Interface swaps in a minibinder against an Aeropyrum cofactor biosynthesis domain

A helical leucine, touched by both the first and second helices of the starting minibinder, was the most distinctive residue of the target site. The target was a dinitrogenase iron-molybdenum cofactor biosynthesis domain-containing protein from Aeropyrum sp., possibly a single domain of it, and the binder had 69 residues. All structures and outcomes were computed, and nothing was measured in a laboratory.

Target sequence: MKFIVLAKGYKISNPLEADRLFLVDLKENFIREEESLGASKGLVVLTKAILKAKSVKAEGIIVSSIGLKGLEISEKLNINIYRFKGELKDLLDSRYLEKVSGDNIDICDCCMRRL

Starting binder sequence: SEEEEELEEVLREFVKVKDGTLRKEKKKIALTVLRHFGKLVPRAVFERIKRRYSSADPDLAEAFEKVLQ

Predicted structure:
């Protein structure tokens, strides 16, 4: 079961702060850096993650947080978003990932308009 | 603005690819991004981006027009 993970360093992050992408395989129990994001910014980061998730047939993308605009784009492109707070290695010991939907997304003004 | 640079980069990444499965996936991404973020840039910026990229693909041209509706 494969996921693309947005990270800042080794901490799971969000499209606005992430500086690299990882591939996590929970079945094969490994983590691999797929891409350094360099100076890429929020929307470009999200679209790179979506493209990578499609190319490796990942179950979805893991983030620390996401806003409504980021969720809408991901859902329109048939990419699931999962929410997890912590370090990358903690994913290997995780028993579950929370799938993000319109029912559990934060509803503050910044979250309604952001990635 | 930041939204302007991000929107244009997504469109630029799409137009670089001429055909194949990668182009199809990047096209879906570009159209989705344009629909959701097109109105967030100033109108003058949007019109400049539209002039620069509309000829790359007829579906892209249509999407630009729909954002203006």
């Amino acid at each position: 079961m494969k996921f693309i993970v947005l990270a800042k360093g080794y901490k799971i992050s969000n499209p606005l702060e992430a500086d690299r992408l990882f591939l996590v395989d929970l079945k094969e129990n490994f983590i691999r850096e797929e891409e350094s994001l360099g100076a890429s910014k929020g929307l470009v980061v999200l679209t790179k993650a979506i493209l990578k998730a499609k190319s490796v047939k990942a179950e979805g993308i893991i983030v620390s947080s996401i806003g409504l605009k980021g969720l809408e784009i991901s859902e329109k492109l048939n990419i699931n978003i999962y929410r997890f707070k912590g370090e990358l290695k903690d994913l290997l010991d995780s028993r579950y990932l929370e799938k993000v939907s319109g029912d559990n997304i934060d509803i503050c003004d910044c979250c309604m308009r952001r990635l | 603005s930041e939204e302007e640079e991000e929107l244009e980069e997504v469109l630029r990444e799409f137009v670089k690819v001429k055909d194949g499965t990668l182009r199809k996936e990047k096209k879906k991404i570009a159209l989705t991004v344009l629909r959701h973020f097109g109105k967030l840039v100033p109108r003058a910026v949007f019109e400049r981006i539209k002039r620069r990229y509309s000829s790359a693909d007829p579906d892209l041209a249509e999407a630009f027009e729909k954002v203006l509706q």

That leucine, Leu43, shared a nonpolar surface with the target's Val44, Leu51, Ile73 and Leu77, bordered by lysines at 41, 54, 69 and 76. The binder's first helix lay by target residues 41 to 44, while its second ran from target Lys54 to Lys69. Each trial applied swaps to the best binder so far, called the running best, and was compared with it.

Trial 1. Ser54Gly + Ala56Leu was computed to be unfavorable. Both positions lay in the binder's third helix and made no steady target contact before or after. Elsewhere, binder Thr32 lost target Lys76, and binder His36 lost target Glu72. Glycine can loosen a helix, so an indirect effect was possible, but the contacts did not identify a cause.

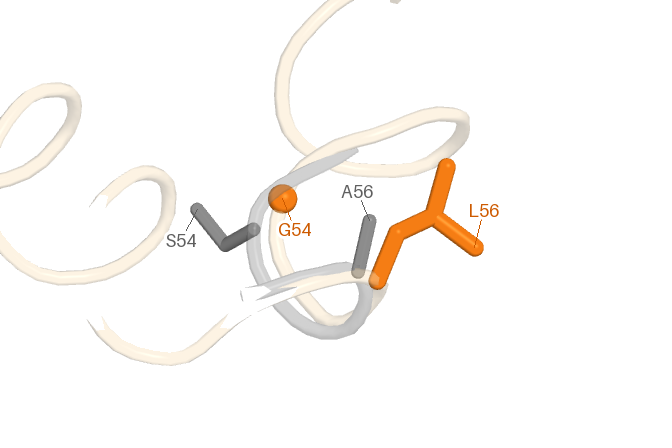
Ser54Gly + Ala56Leu, with old side chains in gray and new ones in orange; target residues, blue in the close-ups, are too distant to be drawn here. Here and below, any dashes link polar atoms that lie close in one sampled model; the text follows the consensus of the predictions, so the two can differ.

Trial 2. With Glu6Phe, predicted affinity decreased sharply. The glutamate, in the binder's first helix, had rested against target Lys41 and Leu43, and the variant could not be placed reliably on the target. A rigid, uncharged ring probably suited this lysine-bordered edge less well than a flexible acid.

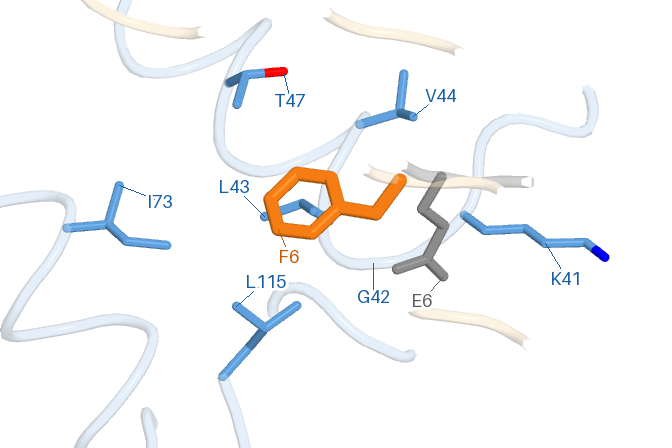
Glu6Phe laid onto the earlier design's pose, with target residues including Lys41, Leu43 and Val44.

Trial 3. Glu6Ile was computed to be strongly unfavorable. Again, no dependable binding arrangement emerged. Since both an aromatic and a smaller aliphatic replacement fared badly, losing the carboxylate near target Lys41 seemed a likelier explanation than ring bulk alone.

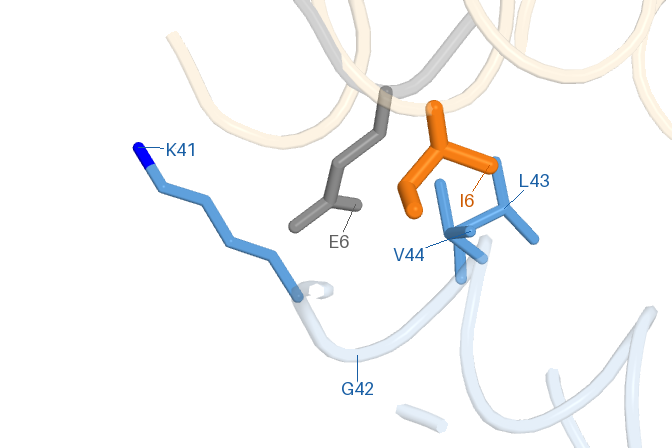
Glu6Ile laid onto the earlier design's pose, beside target Lys41, Gly42, Leu43 and Val44.

Trial 4. Phe37Arg caused a large decrease in predicted affinity. The phenylalanine, in the binder's second helix, had packed against target Leu43, Lys69, Ile73 and Leu115. The arginine variant's position was uncertain, but a positive charge among nonpolar side chains and next to a lysine would plausibly be costly.

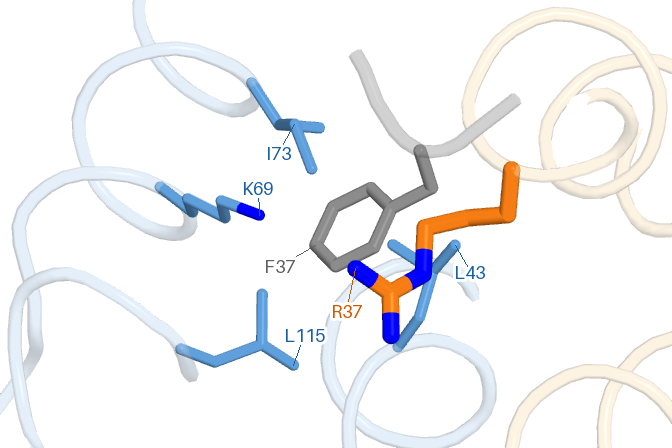
Phe37Arg with target Leu43, Lys69, Ile73 and Leu115.

Trial 5. Ile29Phe was computed to be highly unfavorable. From the middle of the binder's second helix, the isoleucine had reached target Thr47, Leu51 and Leu77. The swap preserved nonpolar character yet left no well-defined complex, suggesting that the space could not accommodate a larger, flat side chain.

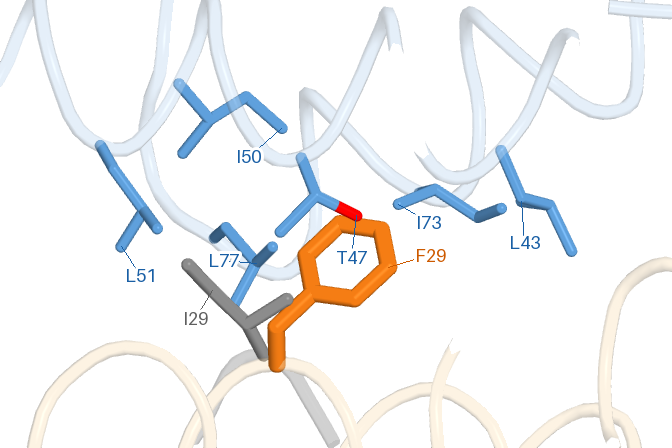
Ile29Phe amid target residues including Thr47, Ile50, Leu51 and Leu77.

Trial 6. Predicted affinity decreased with Thr32Ala. One helical turn beyond binder Ile29, the threonine had sat against target Ile73, Lys76 and Leu77, which alanine only grazed. The lone methyl group was probably too short to fill this patch.

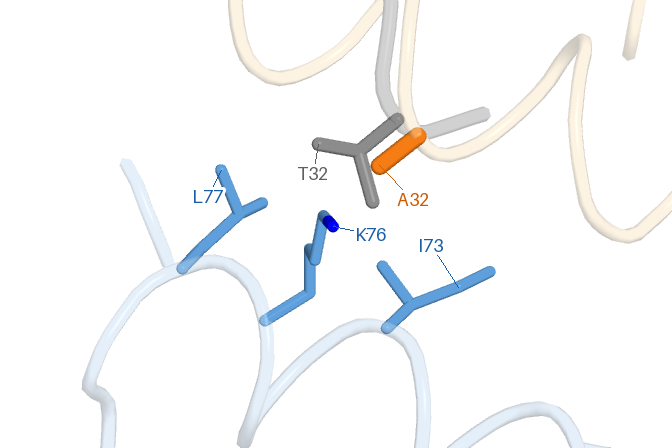
Thr32Ala facing target Ile73, Lys76 and Leu77.

Trial 7. For Val10Ala, the computed effect was strongly unfavorable. The valine had provided a nonpolar contact from the binder's first helix to target Leu43, and the variant had no reliable placement. Trimming the side chain may have left a gap where the two proteins needed to fit closely.

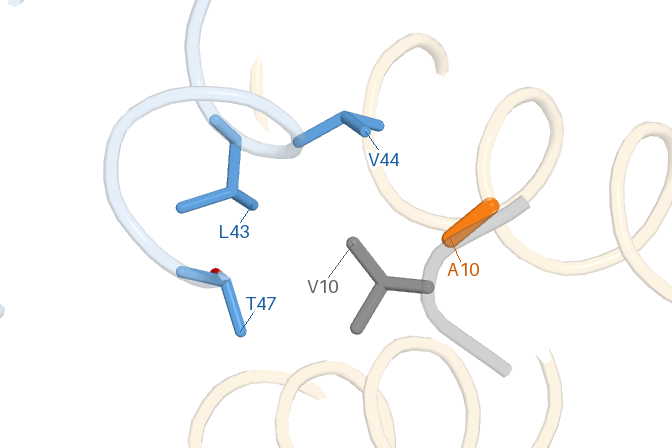
Val10Ala beside target Leu43, Val44 and Thr47.

Trial 8. Thr32Phe decreased predicted affinity substantially. The threonine's contacts with target Ile73, Lys76 and Leu77 gave way to an unresolved binding arrangement. Taken with the alanine result, this suggested a narrow size preference, with a ring likely to hold the helices apart.

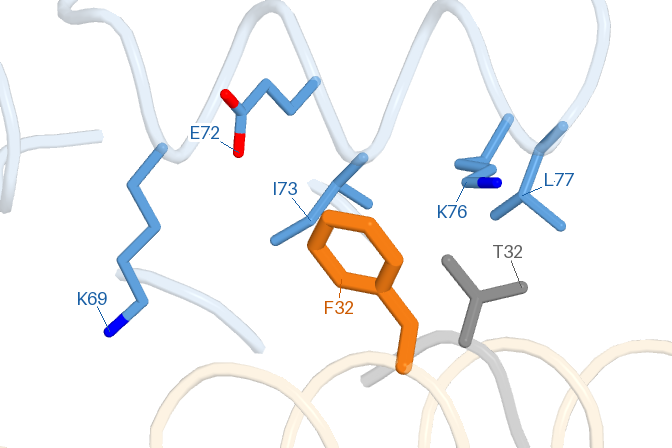
Phe at binder position 32, replacing Thr, with target Lys69, Glu72, Ile73, Lys76 and Leu77.

Trial 9. Phe37Leu was computed to be strongly favorable and became the running best. Of the ring's target partners, Leu43, Lys69, Ile73 and Leu115, leucine kept only Leu43, and the binder shifted. Binder Glu9 gained packing and a hydrogen bond with target Ser40, and binder Val10 reached target Val44. Binder Lys26, Ile29 and His36 lost contact with target Leu51, Thr47 and Glu72, respectively. A smaller side chain that stayed nonpolar, unlike arginine, may have allowed the whole interface to settle better.

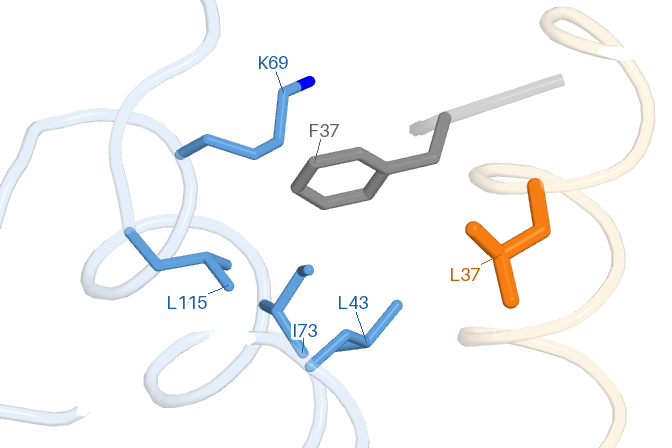
Phe37Leu with target Leu43, Lys69, Ile73 and Leu115.

Trial 10. Thr32Val increased predicted affinity and was carried forward with Leu37. In the shifted binder, threonine had touched target Lys76 and Leu77; valine kept both and added Ile73. Valine has nearly the shape of threonine, with a methyl in place of the hydroxyl. It probably matched this nonpolar patch while avoiding the shortness of alanine and the bulk of phenylalanine.

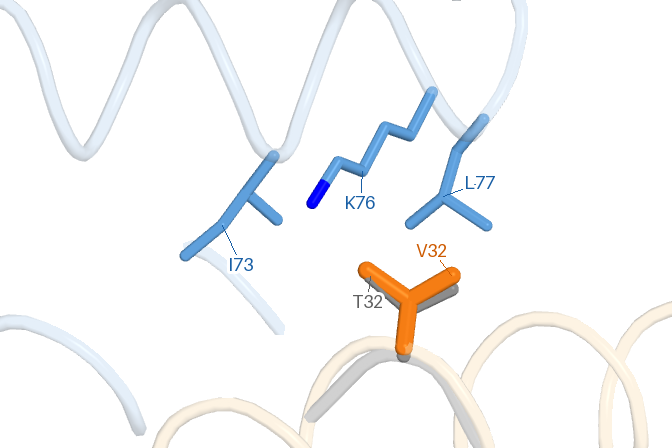
Thr32Val against target Ile73, Lys76 and Leu77.

Trial 11. Leu22Met + Lys28Arg was computed to be favorable, and both swaps joined the running best. Near the start of the binder's second helix, Leu22 had touched target Ser55, and methionine extended to Lys54 as well. Arginine retained the lysine's packing against target Leu77 and added a hydrogen bond to the backbone of target Lys76, although it lay near the like charge of target Lys54. Either new contact could have helped, and the trial did not separate them.

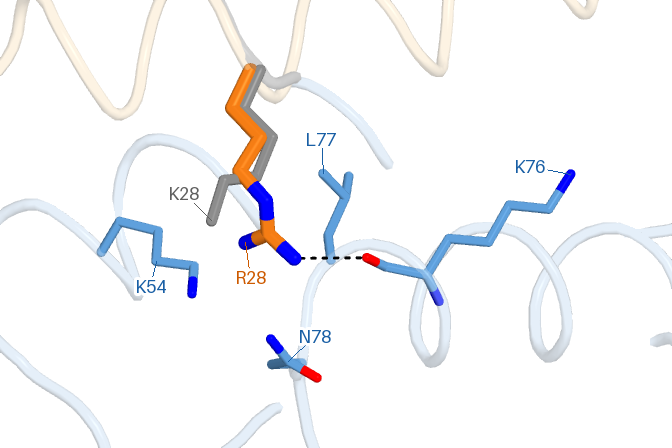
Lys28Arg with target Lys54, Lys76, Leu77 and Asn78.

Trial 12. A large decrease in predicted affinity followed Glu9Leu + Glu13Arg. In the binder's first helix, Glu9 had hydrogen-bonded to target Ser40 and packed against Val44. Binder Glu13 had packed and formed a salt bridge with target Lys48, despite the nearby like charge of target Glu35. The variant could not be positioned with confidence. Leucine cannot make that side-chain hydrogen bond and arginine might repel Lys48, so either swap could have been responsible.

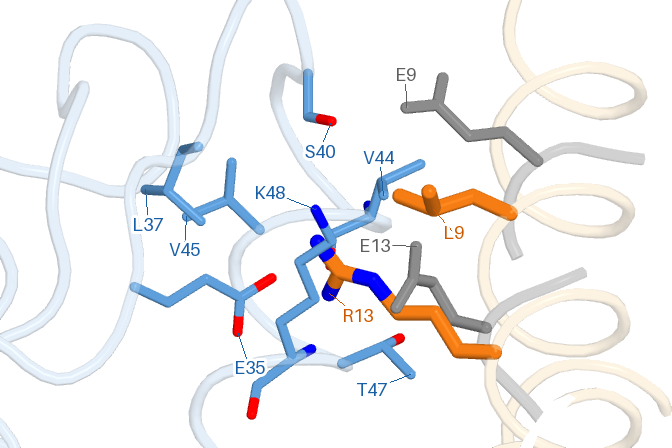
Glu9Leu + Glu13Arg laid onto the earlier design's pose, with target residues including Glu35, Ser40, Val44 and Lys48.

Trial 13. Val10Met was computed to be very unfavorable. The binder's valine had by now settled against target Val44, whereas methionine yielded no trustworthy arrangement. Alanine had also fared badly in the starting design, so the position appeared to need a compact, branched side chain.

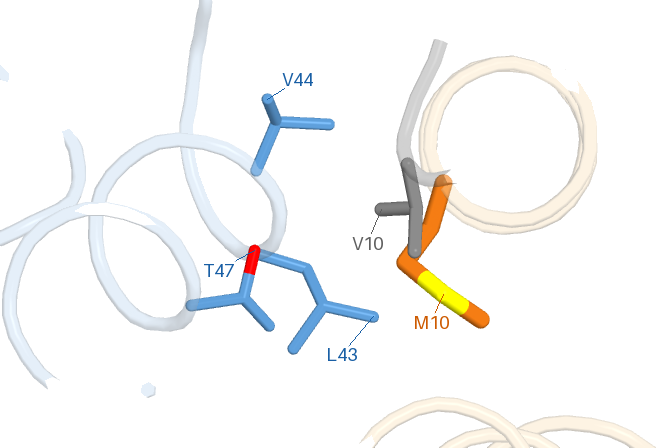
Val10Met beside target Leu43, Val44 and Thr47.

Trial 14. Predicted affinity decreased steeply with Arg28Ala. Alanine removed the like-charge pairing with target Lys54, but also the groups that had reached the target's Lys76 backbone and Leu77, and the complex became uncertain. The long side chain's contacts apparently outweighed any repulsion. Because this swap cut back beyond the original lysine, it did not establish arginine's share of the gain in trial 11.

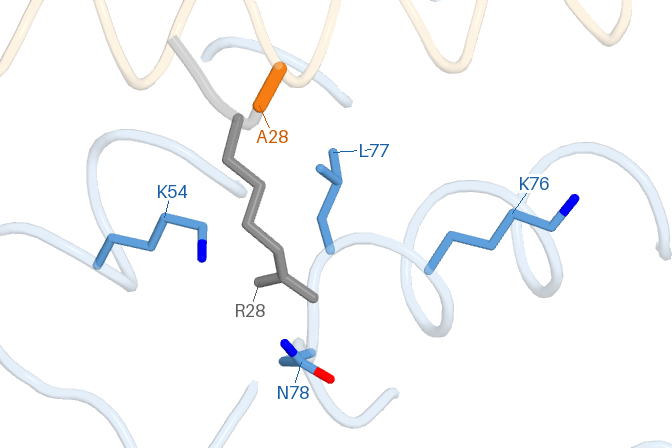
Arg28Ala with target Lys54, Lys76, Leu77 and Asn78.

Trial 15. Glu9Met + Arg28Glu was computed to be unfavorable. Binder Met9 lacked the hydrogen bond to target Ser40 and only brushed Val44. Binder Glu28 kept target Leu77 and formed a salt bridge with Lys54, but gave up the bond to the Lys76 backbone. Among other changes, binder Glu6 exchanged a hydrogen bond to the target's Leu43 backbone for a salt bridge with Lys69, and binder Val17 lost target Leu51. The new charge pairs seemingly did not offset the losses, though neither swap could be blamed individually.

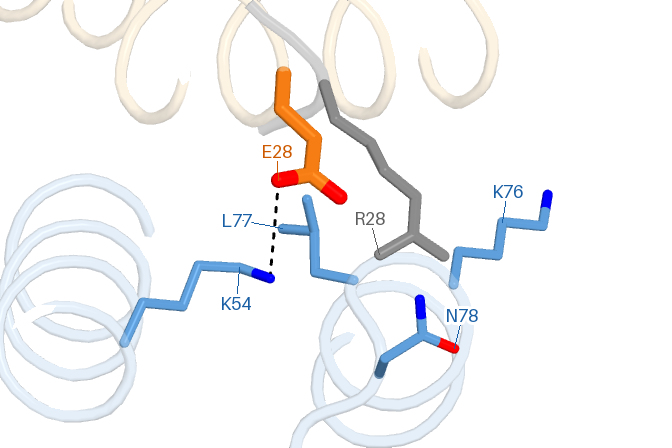
Arg28Glu with target Lys54, Lys76, Leu77 and Asn78.

Trial 16. With Glu13Arg + Val33Leu, the decrease in predicted affinity was large. Binder Arg13 lost the glutamate's salt bridge to target Lys48 and made only marginal contact with Leu51. At binder position 33, in the second helix, valine had touched target Leu43, whereas leucine met Thr47 and Leu77. The binder moved: its Glu6 and Glu9 lost their hydrogen bonds, and its Arg35 approached the like charge of target Lys76. Charge reversal, added bulk or both may have displaced it.

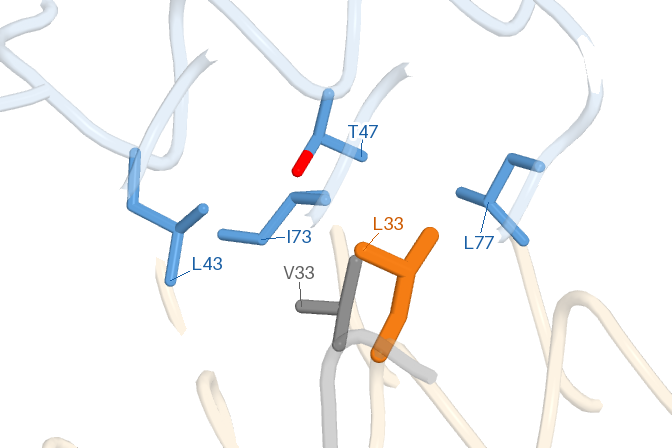
Val33Leu among target Leu43, Thr47, Ile73 and Leu77.

Trial 17. Glu9Thr + Val32Tyr was computed to be strongly unfavorable. Binder Glu9 had engaged target Ser40 and Val44, and binder Val32 had fitted against target Ile73, Lys76 and Leu77. No reliable complex was obtained. Crowding by tyrosine would agree with the phenylalanine result at position 32, but the shorter reach of threonine could also have contributed.

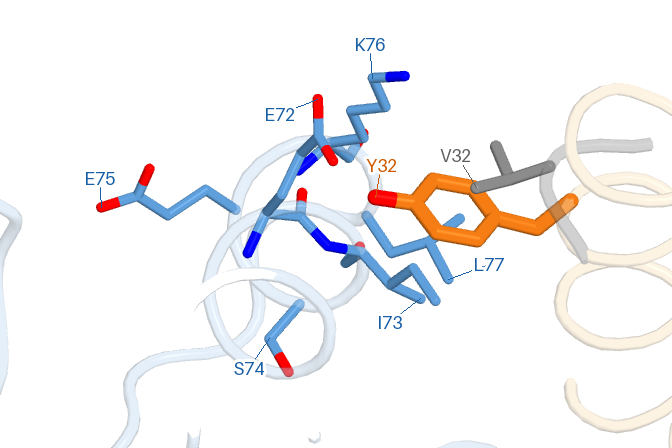
Val32Tyr laid onto the earlier design's pose, with target residues including Ile73, Lys76 and Leu77.

Trial 18. Glu9Ala + Lys24Glu decreased predicted affinity. Binder Ala9 lost the hydrogen bond to target Ser40 and scarcely reached Val44, while position 24, in the binder's second helix, had no steady target contact in either form. The binder shifted, its Val10 moving from target Val44 to Leu43 and its Glu6 again trading the Leu43 backbone for Lys69. The loss at position 9 offered the more direct explanation, although it was not isolated.

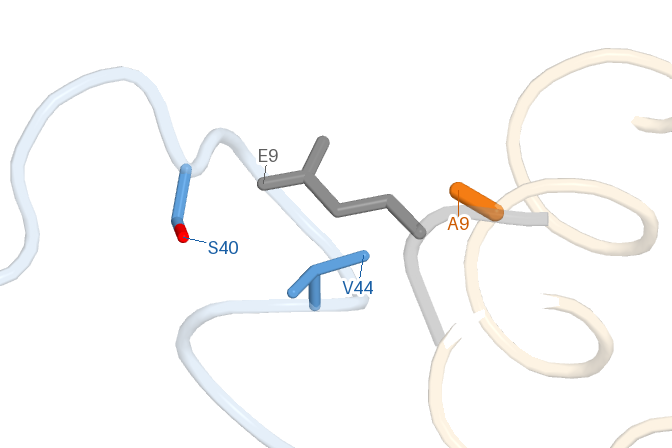
Glu9Ala near target Ser40 and Val44.

The best design overall was that of trial 11, carrying Leu22Met + Lys28Arg + Thr32Val + Phe37Leu. Its interface was modelled with confidence, and its predicted affinity was far higher than that of the starting binder.

Final binder sequence: SEEEEELEEVLREFVKVKDGTMRKEKKRIALVVLRHLGKLVPRAVFERIKRRYSSADPDLAEAFEKVLQ

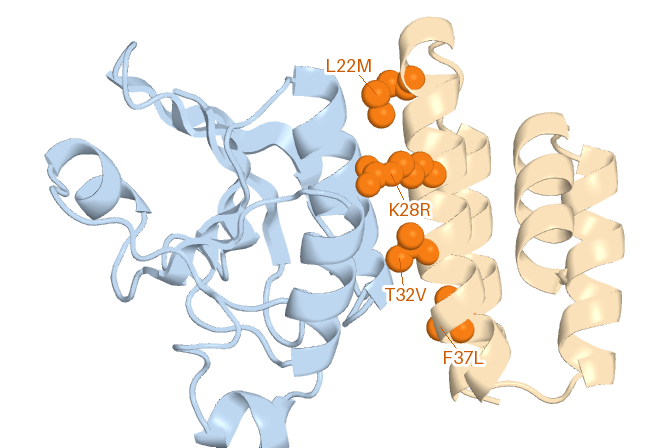
The final complex, with the target in pale blue, the binder in pale orange and side chains that differ from the start as orange spheres.

The predictions favored a core of moderately sized aliphatic side chains. Binder Leu37 and Val33 met target Leu43, binder Val10 met Val44, binder Ile29 met Ile50, Leu51 and Leu77, and binder Val32 met Ile73, Lys76 and Leu77. Binder Phe14 and Val17 also covered target Leu51 but were never varied.

Around that core, the predictions favored long polar side chains: binder Glu6 at the target's Leu43 backbone, Glu9 at Ser40, Glu13 at Lys48 and Arg28 at the Lys76 backbone. Evidence for Glu9 and Glu13 came only from paired swaps, as did that for binder Met22 beside target Lys54 and Ser55. The salt bridge from binder Glu25 to target Lys54 went untested.

The changes to avoid, by these predictions, were aromatic rings at binder positions 29, 32 and 37, arginine at 37, nonpolar replacements at 6, methionine at 10, and truncation to alanine at 10, 28 or 32. Overall, the modelled target preferred a close aliphatic fit, edged by side chains able to reach its hydrogen-bonding groups.